# Redesigning a nanobody against FliW

The target is flagellar assembly factor FliW from a Thermoleophilia bacterium.

Target sequence: MTTIQVESTRFGPFDVESEIVLHFPQGMIGFPRQSDYVLIKQRDDSVFLWLHSTTDASLAFPVVLPWAFYWDYEVKLSDDDLGSIEVLNASQISILCVVNVGSDVRQGTINLFSPIVINNDNRTAKQVINTADGYSTRDRLFKAAGDPTPVAMHEGESRNVAILTQAA

Starting nanobody, numbered sequentially along the chain: QVQLVESGGGLVQPGGSLRLSCAASGFTFRDYNMNWYRQVPGQGLEWVTSILVIDITHYADSVKGRFTVSRDNPKSTVSLQMNSLKPEDTGVYYCMARSVLQYGLKHWGQGTQVTVSS

Modelled complex:
Amino acid sequence: MTTIQVESTRFGPFDVESEIVLHFPQGMIGFPRQSDYVLIKQRDDSVFLWLHSTTDASLAFPVVLPWAFYWDYEVKLSDDDLGSIEVLNASQISILCVVNVGSDVRQGTINLFSPIVINNDNRTAKQVINTADGYSTRDRLFKAAGDPTPVAMHEGESRNVAILTQAA
Amino acid sequence: QVQLVESGGGLVQPGGSLRLSCAASGFTFRDYNMNWYRQVPGQGLEWVTSILVIDITHYADSVKGRFTVSRDNPKSTVSLQMNSLKPEDTGVYYCMARSVLQYGLKHWGQGTQVTVSS
């Protein structure tokens, strides 16, 4: 079991096990040379996480689990994107979305157009284009008042998401 | 093992009230959006209400103002207070948990019967 130390201007240095590192072969959009990240959860009950670079102490993206805010979020992904991170079936994947949250969380936005797809089996990830209609890079984080689209009685496949927190 | 157990159904007269409860075990309750569905005679399965992990609630138009959903994370329960019941509310009510962590993961209860009849 191998540990690595991550430097952070936000959190100070911390150790993680190398097995939890997410590898982005093409990086995040705008950061193609930063390929290795860890997910940090400051509180066990939070739906907000930090996707923190393991090699750039100042680089982190605030992310959320999109279904915590958009219970009816629809994701349509290309075969090319899934192939590039070796996804063979949907049971392998978890999804995160980058958020922009200032001092008033109610004014925050979520990027539902370019979600992060994680292959849980090999810990590779990619920020991709969601081809489902009606989403933008700056949707409201708290969905506006109105009736939700009913959750259909369609069968979905089970997925396991490894969400790792900084050890105390 | 994962389990969702609904209770509190029964026979009630129009205009009456019932409170349904759904007890969950075998999974981390706070990581699931909780939902109520109903199977109404002569109709398919109908979504009734949802309560998200962030405590935001949503209701079908047919029940707004009459039904109130709530959750108790320490007790791993979700409740549905049903007031001003109508014969159209008759059906089998199901609790459903949908994970916000794992794509497509959901669990269903076995249902509880609600009958609104004079």

All structures and binding changes described here are computer predictions, not laboratory measurements.

## Trial 1: p.Val100Ile

Q: Val100, in the binder's CDR3 loop, rests against target Trp67. What does the longer isoleucine do?

A: Predicted affinity rises, and this becomes the best design so far. The binder shifts, and Ile100 touches target Leu65, Trp67 and Ala68, while binder Arg30 leaves target Asp45. The extra carbon probably fills this hydrophobic patch better.

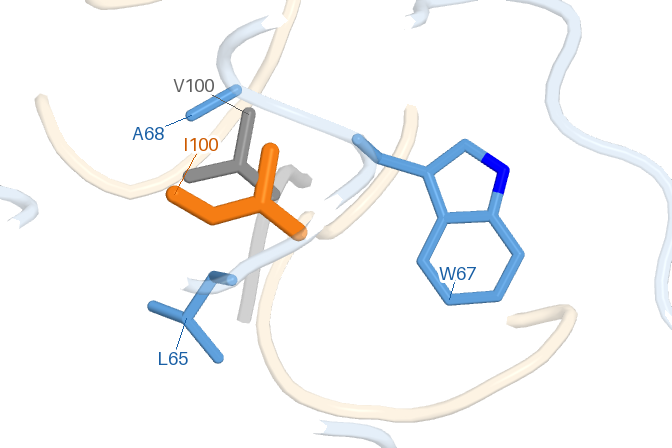
The p.Val100Ile replacement, old side chain gray and new orange, with target Leu65, Trp67 and Ala68 in blue. The close-ups each come from a single predicted structure, whose polar contacts are dashed; the text counts only contacts that most of the models share.

## Trial 2: p.Ile54Tyr

Q: In CDR2, binder Ile54 contacts target Val47, Ala68 and Phe69. How does tyrosine compare?

A: It is expected to reduce affinity, so Ile54 stays. In a shifted pose, Tyr54 hydrogen-bonds to the target backbone at Asp45 and Val47 and touches Val47 and Val151. It loses Ala68 and Phe69, suggesting that the ring is too bulky for the original niche.

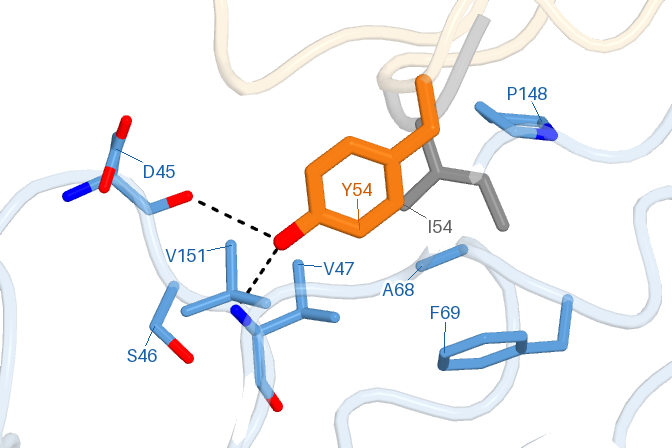
The p.Ile54Tyr site with target Asp45, Val47, Ala68, Phe69 and Val151.

## Trial 3: p.Ser99Phe

Q: Binder Ser99, in CDR3, has no consistent target contact. What follows from putting phenylalanine there?

A: Predicted affinity falls sharply, and serine remains. The binder can no longer be placed reliably. Perhaps the large ring disturbs the loop's shape.

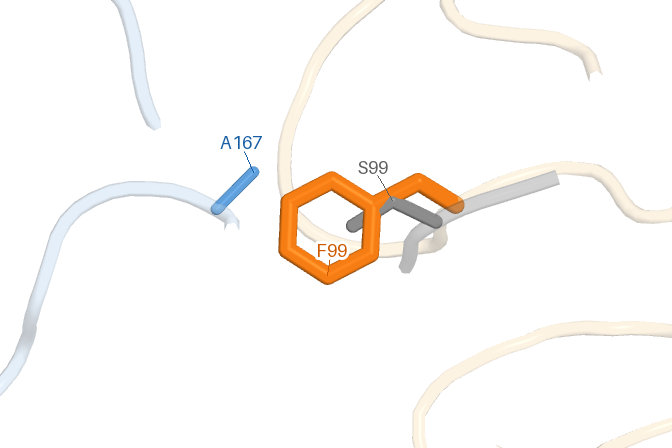
The p.Ser99Phe site with target Ala167.

## Trial 4: p.Leu101Tyr

Q: Binder Leu101, in CDR3, touches target Leu65, and its backbone hydrogen-bonds to target Ser94. What does tyrosine change?

A: Predicted affinity falls, so leucine is kept. The pose moves, with Tyr101 preserving both interactions, hydrogen-bonding to target Lys41 and touching target Leu164. Despite these additions, a flat ring may fit less well than branched leucine.

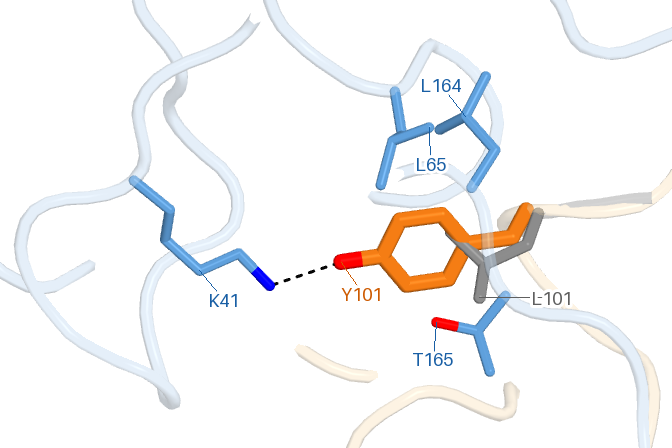
The p.Leu101Tyr site with target Lys41, Leu65 and Leu164.

## Trial 5: p.Ile100Met

Q: Binder Ile100 lies against target Leu65, Trp67 and Ala68. How does methionine fare?

A: It is expected to reduce affinity greatly, and Ile100 stays. No dependable binding arrangement emerges. Valine and isoleucine both branch near the backbone, and flexible methionine may lack the rigidity they supply.

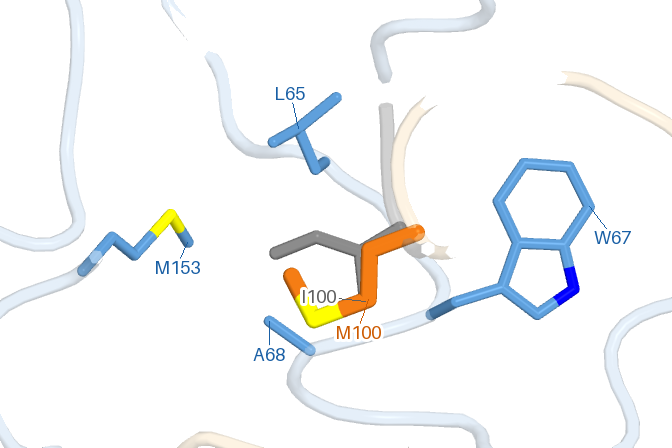
The p.Ile100Met site with target Leu65, Trp67 and Ala68.

## Trial 6: p.Leu52Glu

Q: Binder Leu52, in CDR2, meets target Phe69 and Trp71. What happens with glutamate?

A: Predicted affinity falls steeply, so Leu52 remains. The binder's placement becomes uncertain, plausibly because burying a charge against aromatic rings is costly.

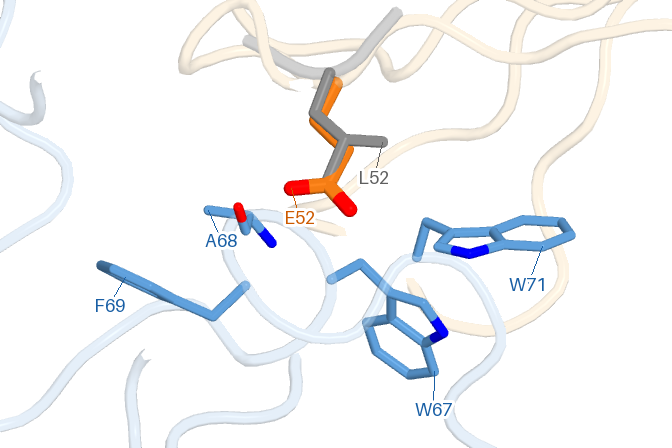
The p.Leu52Glu site with target Phe69 and Trp71.

## Trial 7: p.Gln102Tyr

Q: Binder Gln102, in CDR3, hydrogen-bonds to the backbone of target Ser91 and touches target Ala167. What is tyrosine's effect?

A: A large fall in predicted affinity leaves glutamine in place. Tyr102 instead contacts target Thr165 and Gln166, hydrogen-bonding to their backbones. These links near the chain's end apparently cannot substitute for the Ser91 bond.

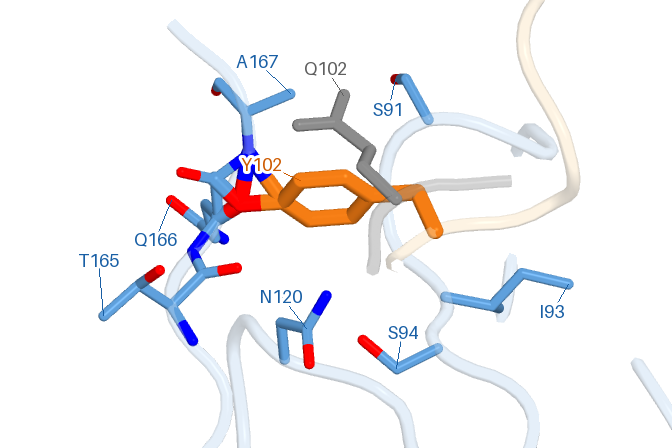
The p.Gln102Tyr site with target Ser91, Thr165, Gln166 and Ala167.

## Trial 8: p.Ser50Asn

Q: Binder Ser50, in CDR2, only grazes target Trp71. What does asparagine do?

A: Predicted affinity rises sharply, and Asn50 joins Ile100 in the best design so far. It too only brushes Trp71, while binder Leu52 loses target Phe69. The contacts do not explain the gain.

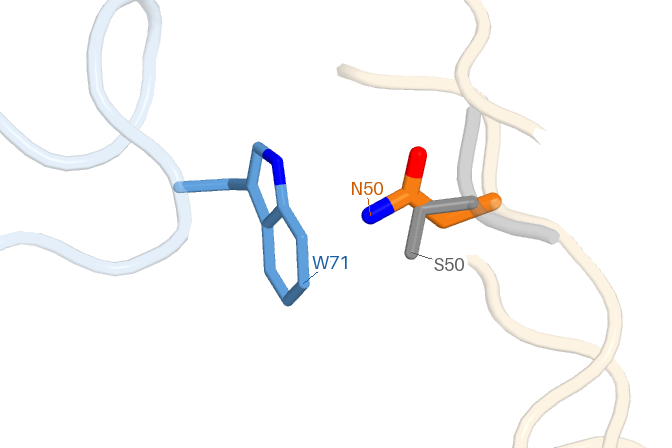
The p.Ser50Asn site with target Trp71.

## Trial 9: p.Leu101Phe

Q: Binder Leu101 now touches target Leu65 and Leu164, with its backbone bonded to target Ser94. How does phenylalanine compare?

A: This replacement is expected to reduce affinity greatly and is discarded. Phe101 retains only the Leu65 contact. Its rigid ring may pull the loop away from the strand carrying Ser94.

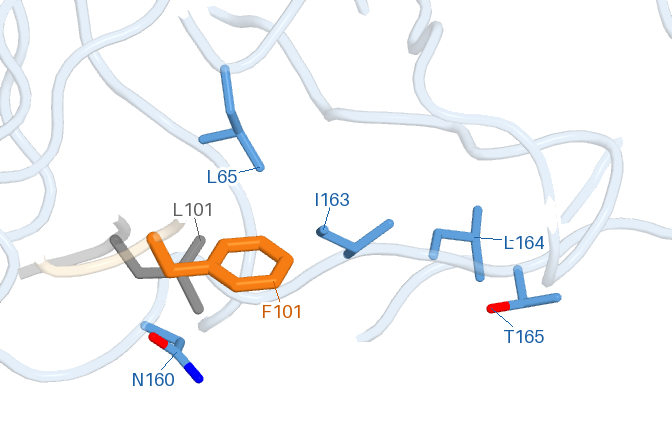
The p.Leu101Phe site with target Leu65 and Leu164.

## Trial 10: p.Asp55Ile

Q: Binder Asp55, in CDR2, makes marginal contact with target Pro148. What comes of isoleucine here?

A: Predicted affinity falls, and aspartate stays. Ile55 finds no lasting partner on the target, so it may simply expose hydrophobic surface to water.

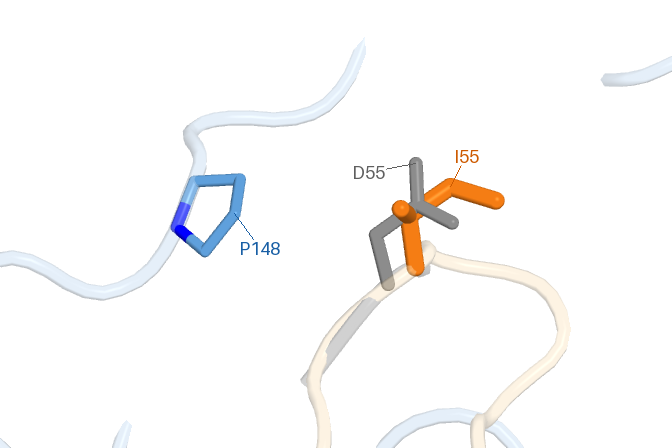
The p.Asp55Ile site with target Pro148.

## Trial 11: p.Tyr103Ser

Q: Binder Tyr103, in CDR3, contacts target Trp67, Ala90 and Ile93, and shares a backbone-to-backbone hydrogen bond with Ile93. What does serine change?

A: It is expected to reduce affinity, so tyrosine remains. The binder shifts, and Ser103 keeps only Trp67 while hydrogen-bonding to the backbone of target Val161. Binder Ile56 gains target Phe142, but binder Gln102 loses its bond to target Ser91. The ring probably helps seat CDR3.

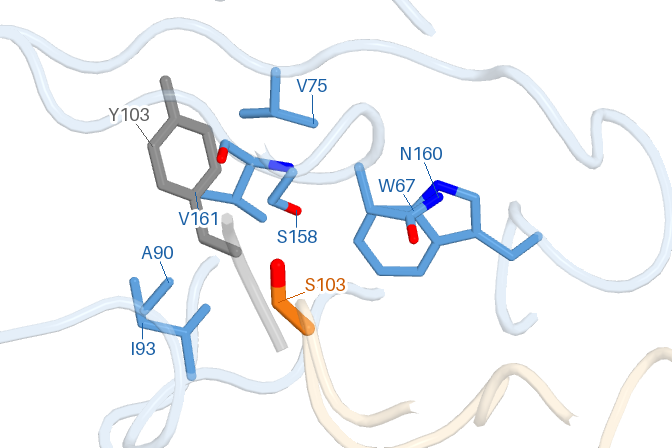
The p.Tyr103Ser site with target Trp67, Ala90, Ile93 and Val161.

## Trial 12: p.Tyr103Val

Q: What if hydrophobic valine replaces binder Tyr103 against target Trp67, Ala90 and Ile93?

A: Predicted affinity falls, and Tyr103 is retained. Val103 touches only Trp67 and lacks the Ile93 bond, although binder Ile56 again reaches target Phe142. Hydrophobicity without tyrosine's reach seems insufficient.

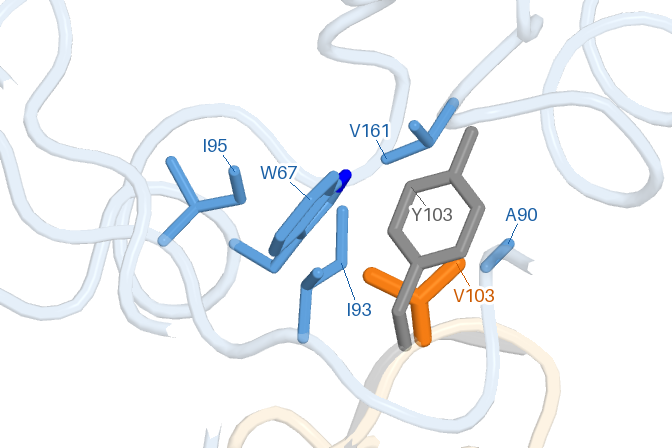
The p.Tyr103Val site, with the old binder overlaid on the new pose, and target Trp67, Ala90 and Ile93.

## Trial 13: p.Ile54Thr

Q: Binder Ile54 now contacts target Val47, Ala68, Phe69 and Pro150. How does threonine fare?

A: It is expected to enhance affinity and enters the best design so far. Thr54 gives up Pro150, keeps the others and hydrogen-bonds to the Ala68 backbone. Binder Leu52 regains target Phe69, while binder Ile100 loses target Ala68. The benefit probably comes from adding a hydroxyl while preserving a compact, branched shape.

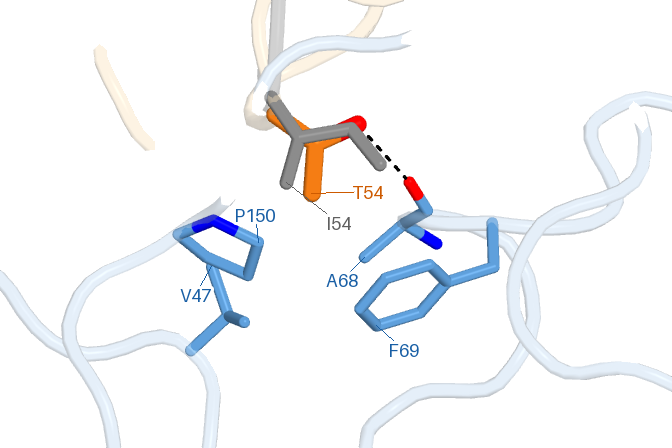
The p.Ile54Thr site with target Val47, Ala68, Phe69 and Pro150.

## Trial 14: p.Thr54Asp

Q: Binder Thr54 sits against target Val47, Ala68 and Phe69, bonded to the Ala68 backbone. What happens with aspartate?

A: Predicted affinity falls steeply, so threonine stays. No trustworthy pose results. Aspartate may be a poor match because it brings charge to a nonpolar patch and cannot donate a hydrogen bond as threonine can.

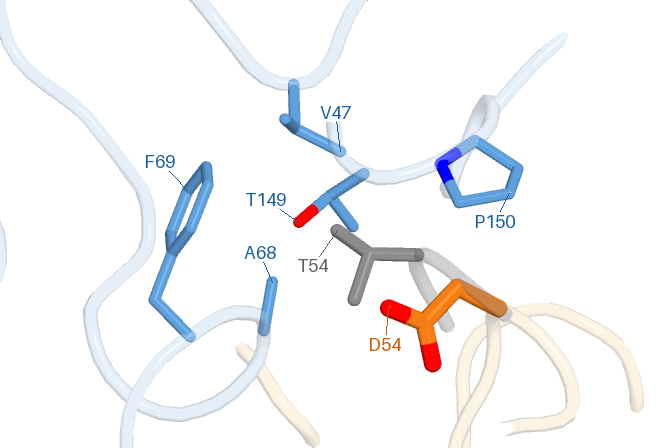
The p.Thr54Asp site with target Val47, Ala68 and Phe69.

## Trial 15: p.Thr54Gly

Q: What if glycine takes the place of binder Thr54 beside target Val47, Ala68 and Phe69?

A: The replacement is expected to reduce affinity greatly and is dropped. Gly54 makes no stable contact, and the binder shifts. Its Leu52 loses target Phe69, although its Ile100 regains target Ala68 and its Tyr103 hydrogen-bonds to the backbone of target Val75. A side chain here seems necessary to anchor CDR2.

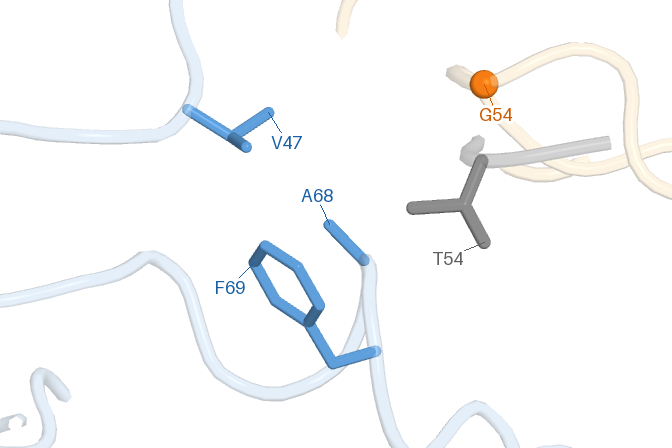
The p.Thr54Gly site with target Val47, Ala68 and Phe69.

## Trial 16: p.Leu101His

Q: Binder Leu101 touches target Leu65 and bonds through its backbone to target Ser94. What is histidine's effect?

A: Predicted affinity falls, leaving leucine in place. His101 keeps both interactions, but binder Gln102 loses its bond to target Ser91. Once more, a ring appears to suit this position less well than leucine.

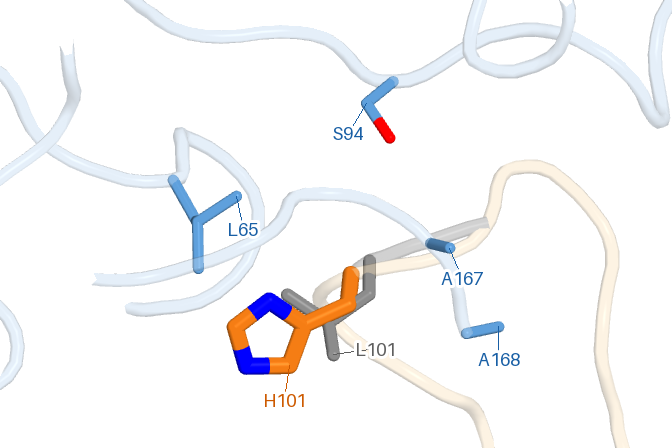
The p.Leu101His site with target Leu65 and Ser94.

## Trial 17: p.Leu52Arg

Q: Binder Leu52 rests against target Phe69 and Trp71. How does arginine compare?

A: Predicted affinity falls sharply, and leucine is kept. Arg52 touches Trp71 and hydrogen-bonds to the Phe69 backbone, but neither it nor binder Thr54 packs against Phe69. Together with the glutamate result, this suggests that the patch disfavors either charge.

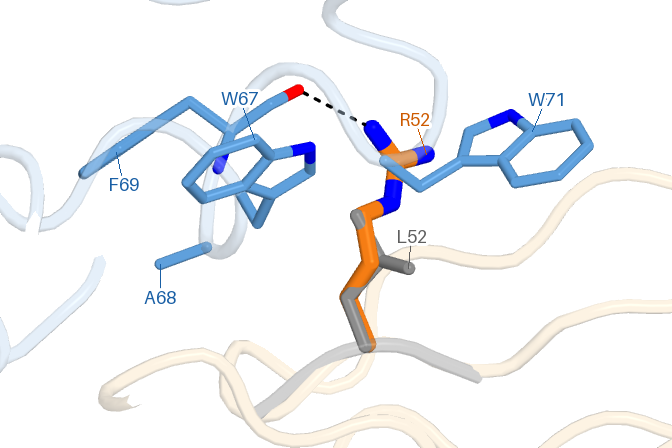
The p.Leu52Arg site with target Phe69 and Trp71.

## The resulting design: p.Ser50Asn/p.Ile54Thr/p.Val100Ile

Together, these replacements are expected to enhance affinity greatly over the starting nanobody, and the interface is modelled with confidence.

Best design overall: QVQLVESGGGLVQPGGSLRLSCAASGFTFRDYNMNWYRQVPGQGLEWVTNILVTDITHYADSVKGRFTVSRDNPKSTVSLQMNSLKPEDTGVYYCMARSILQYGLKHWGQGTQVTVSS

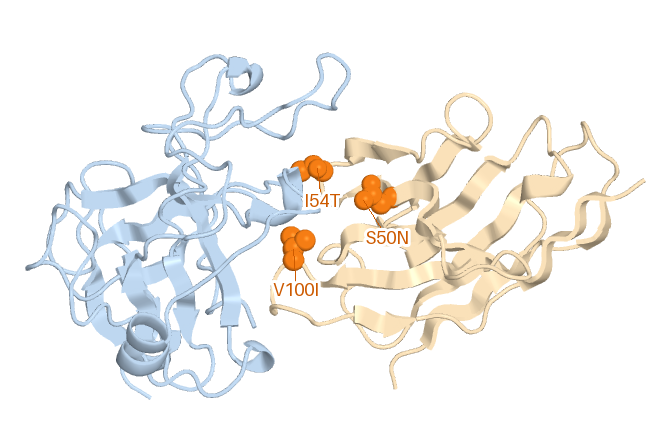
The whole final complex, with the target pale blue, the binder pale orange and side chains that differ from the start as orange spheres.

## What FliW wants from a binder

The predictions favor close, uncharged packing around target Leu65, Trp67, Ala68, Phe69 and Trp71, supported by hydrogen bonds to the target backbone.

In the binder's CDR2, they favor hydrophobic leucine at 52, against target Phe69 and Trp71, and compact threonine at 54, which both packs and bonds to target Ala68. Asparagine is preferred at 50, where it ends up against target Trp71, though the reason is unclear. Aspartate does better than isoleucine at 55.

In CDR3, they favor branched hydrophobic residues: isoleucine at 100 on target Leu65 and Trp67, and leucine at 101 on Leu65. Glutamine at 102 supplies the bond to target Ser91, and tyrosine's large ring at 103 spans target Trp67, Ala90 and Ile93. Binder Asn33, Trp47, Val53, Ile56 and His58 also contact the target, but their preferences are untested.

The predictions argue against charge at binder position 52; tyrosine, aspartate or glycine at 54; rings at 99, 101 or 102; methionine at 100; and small residues at 103. They also tend to disfavor new hydrogen bonds that come at the expense of existing packing.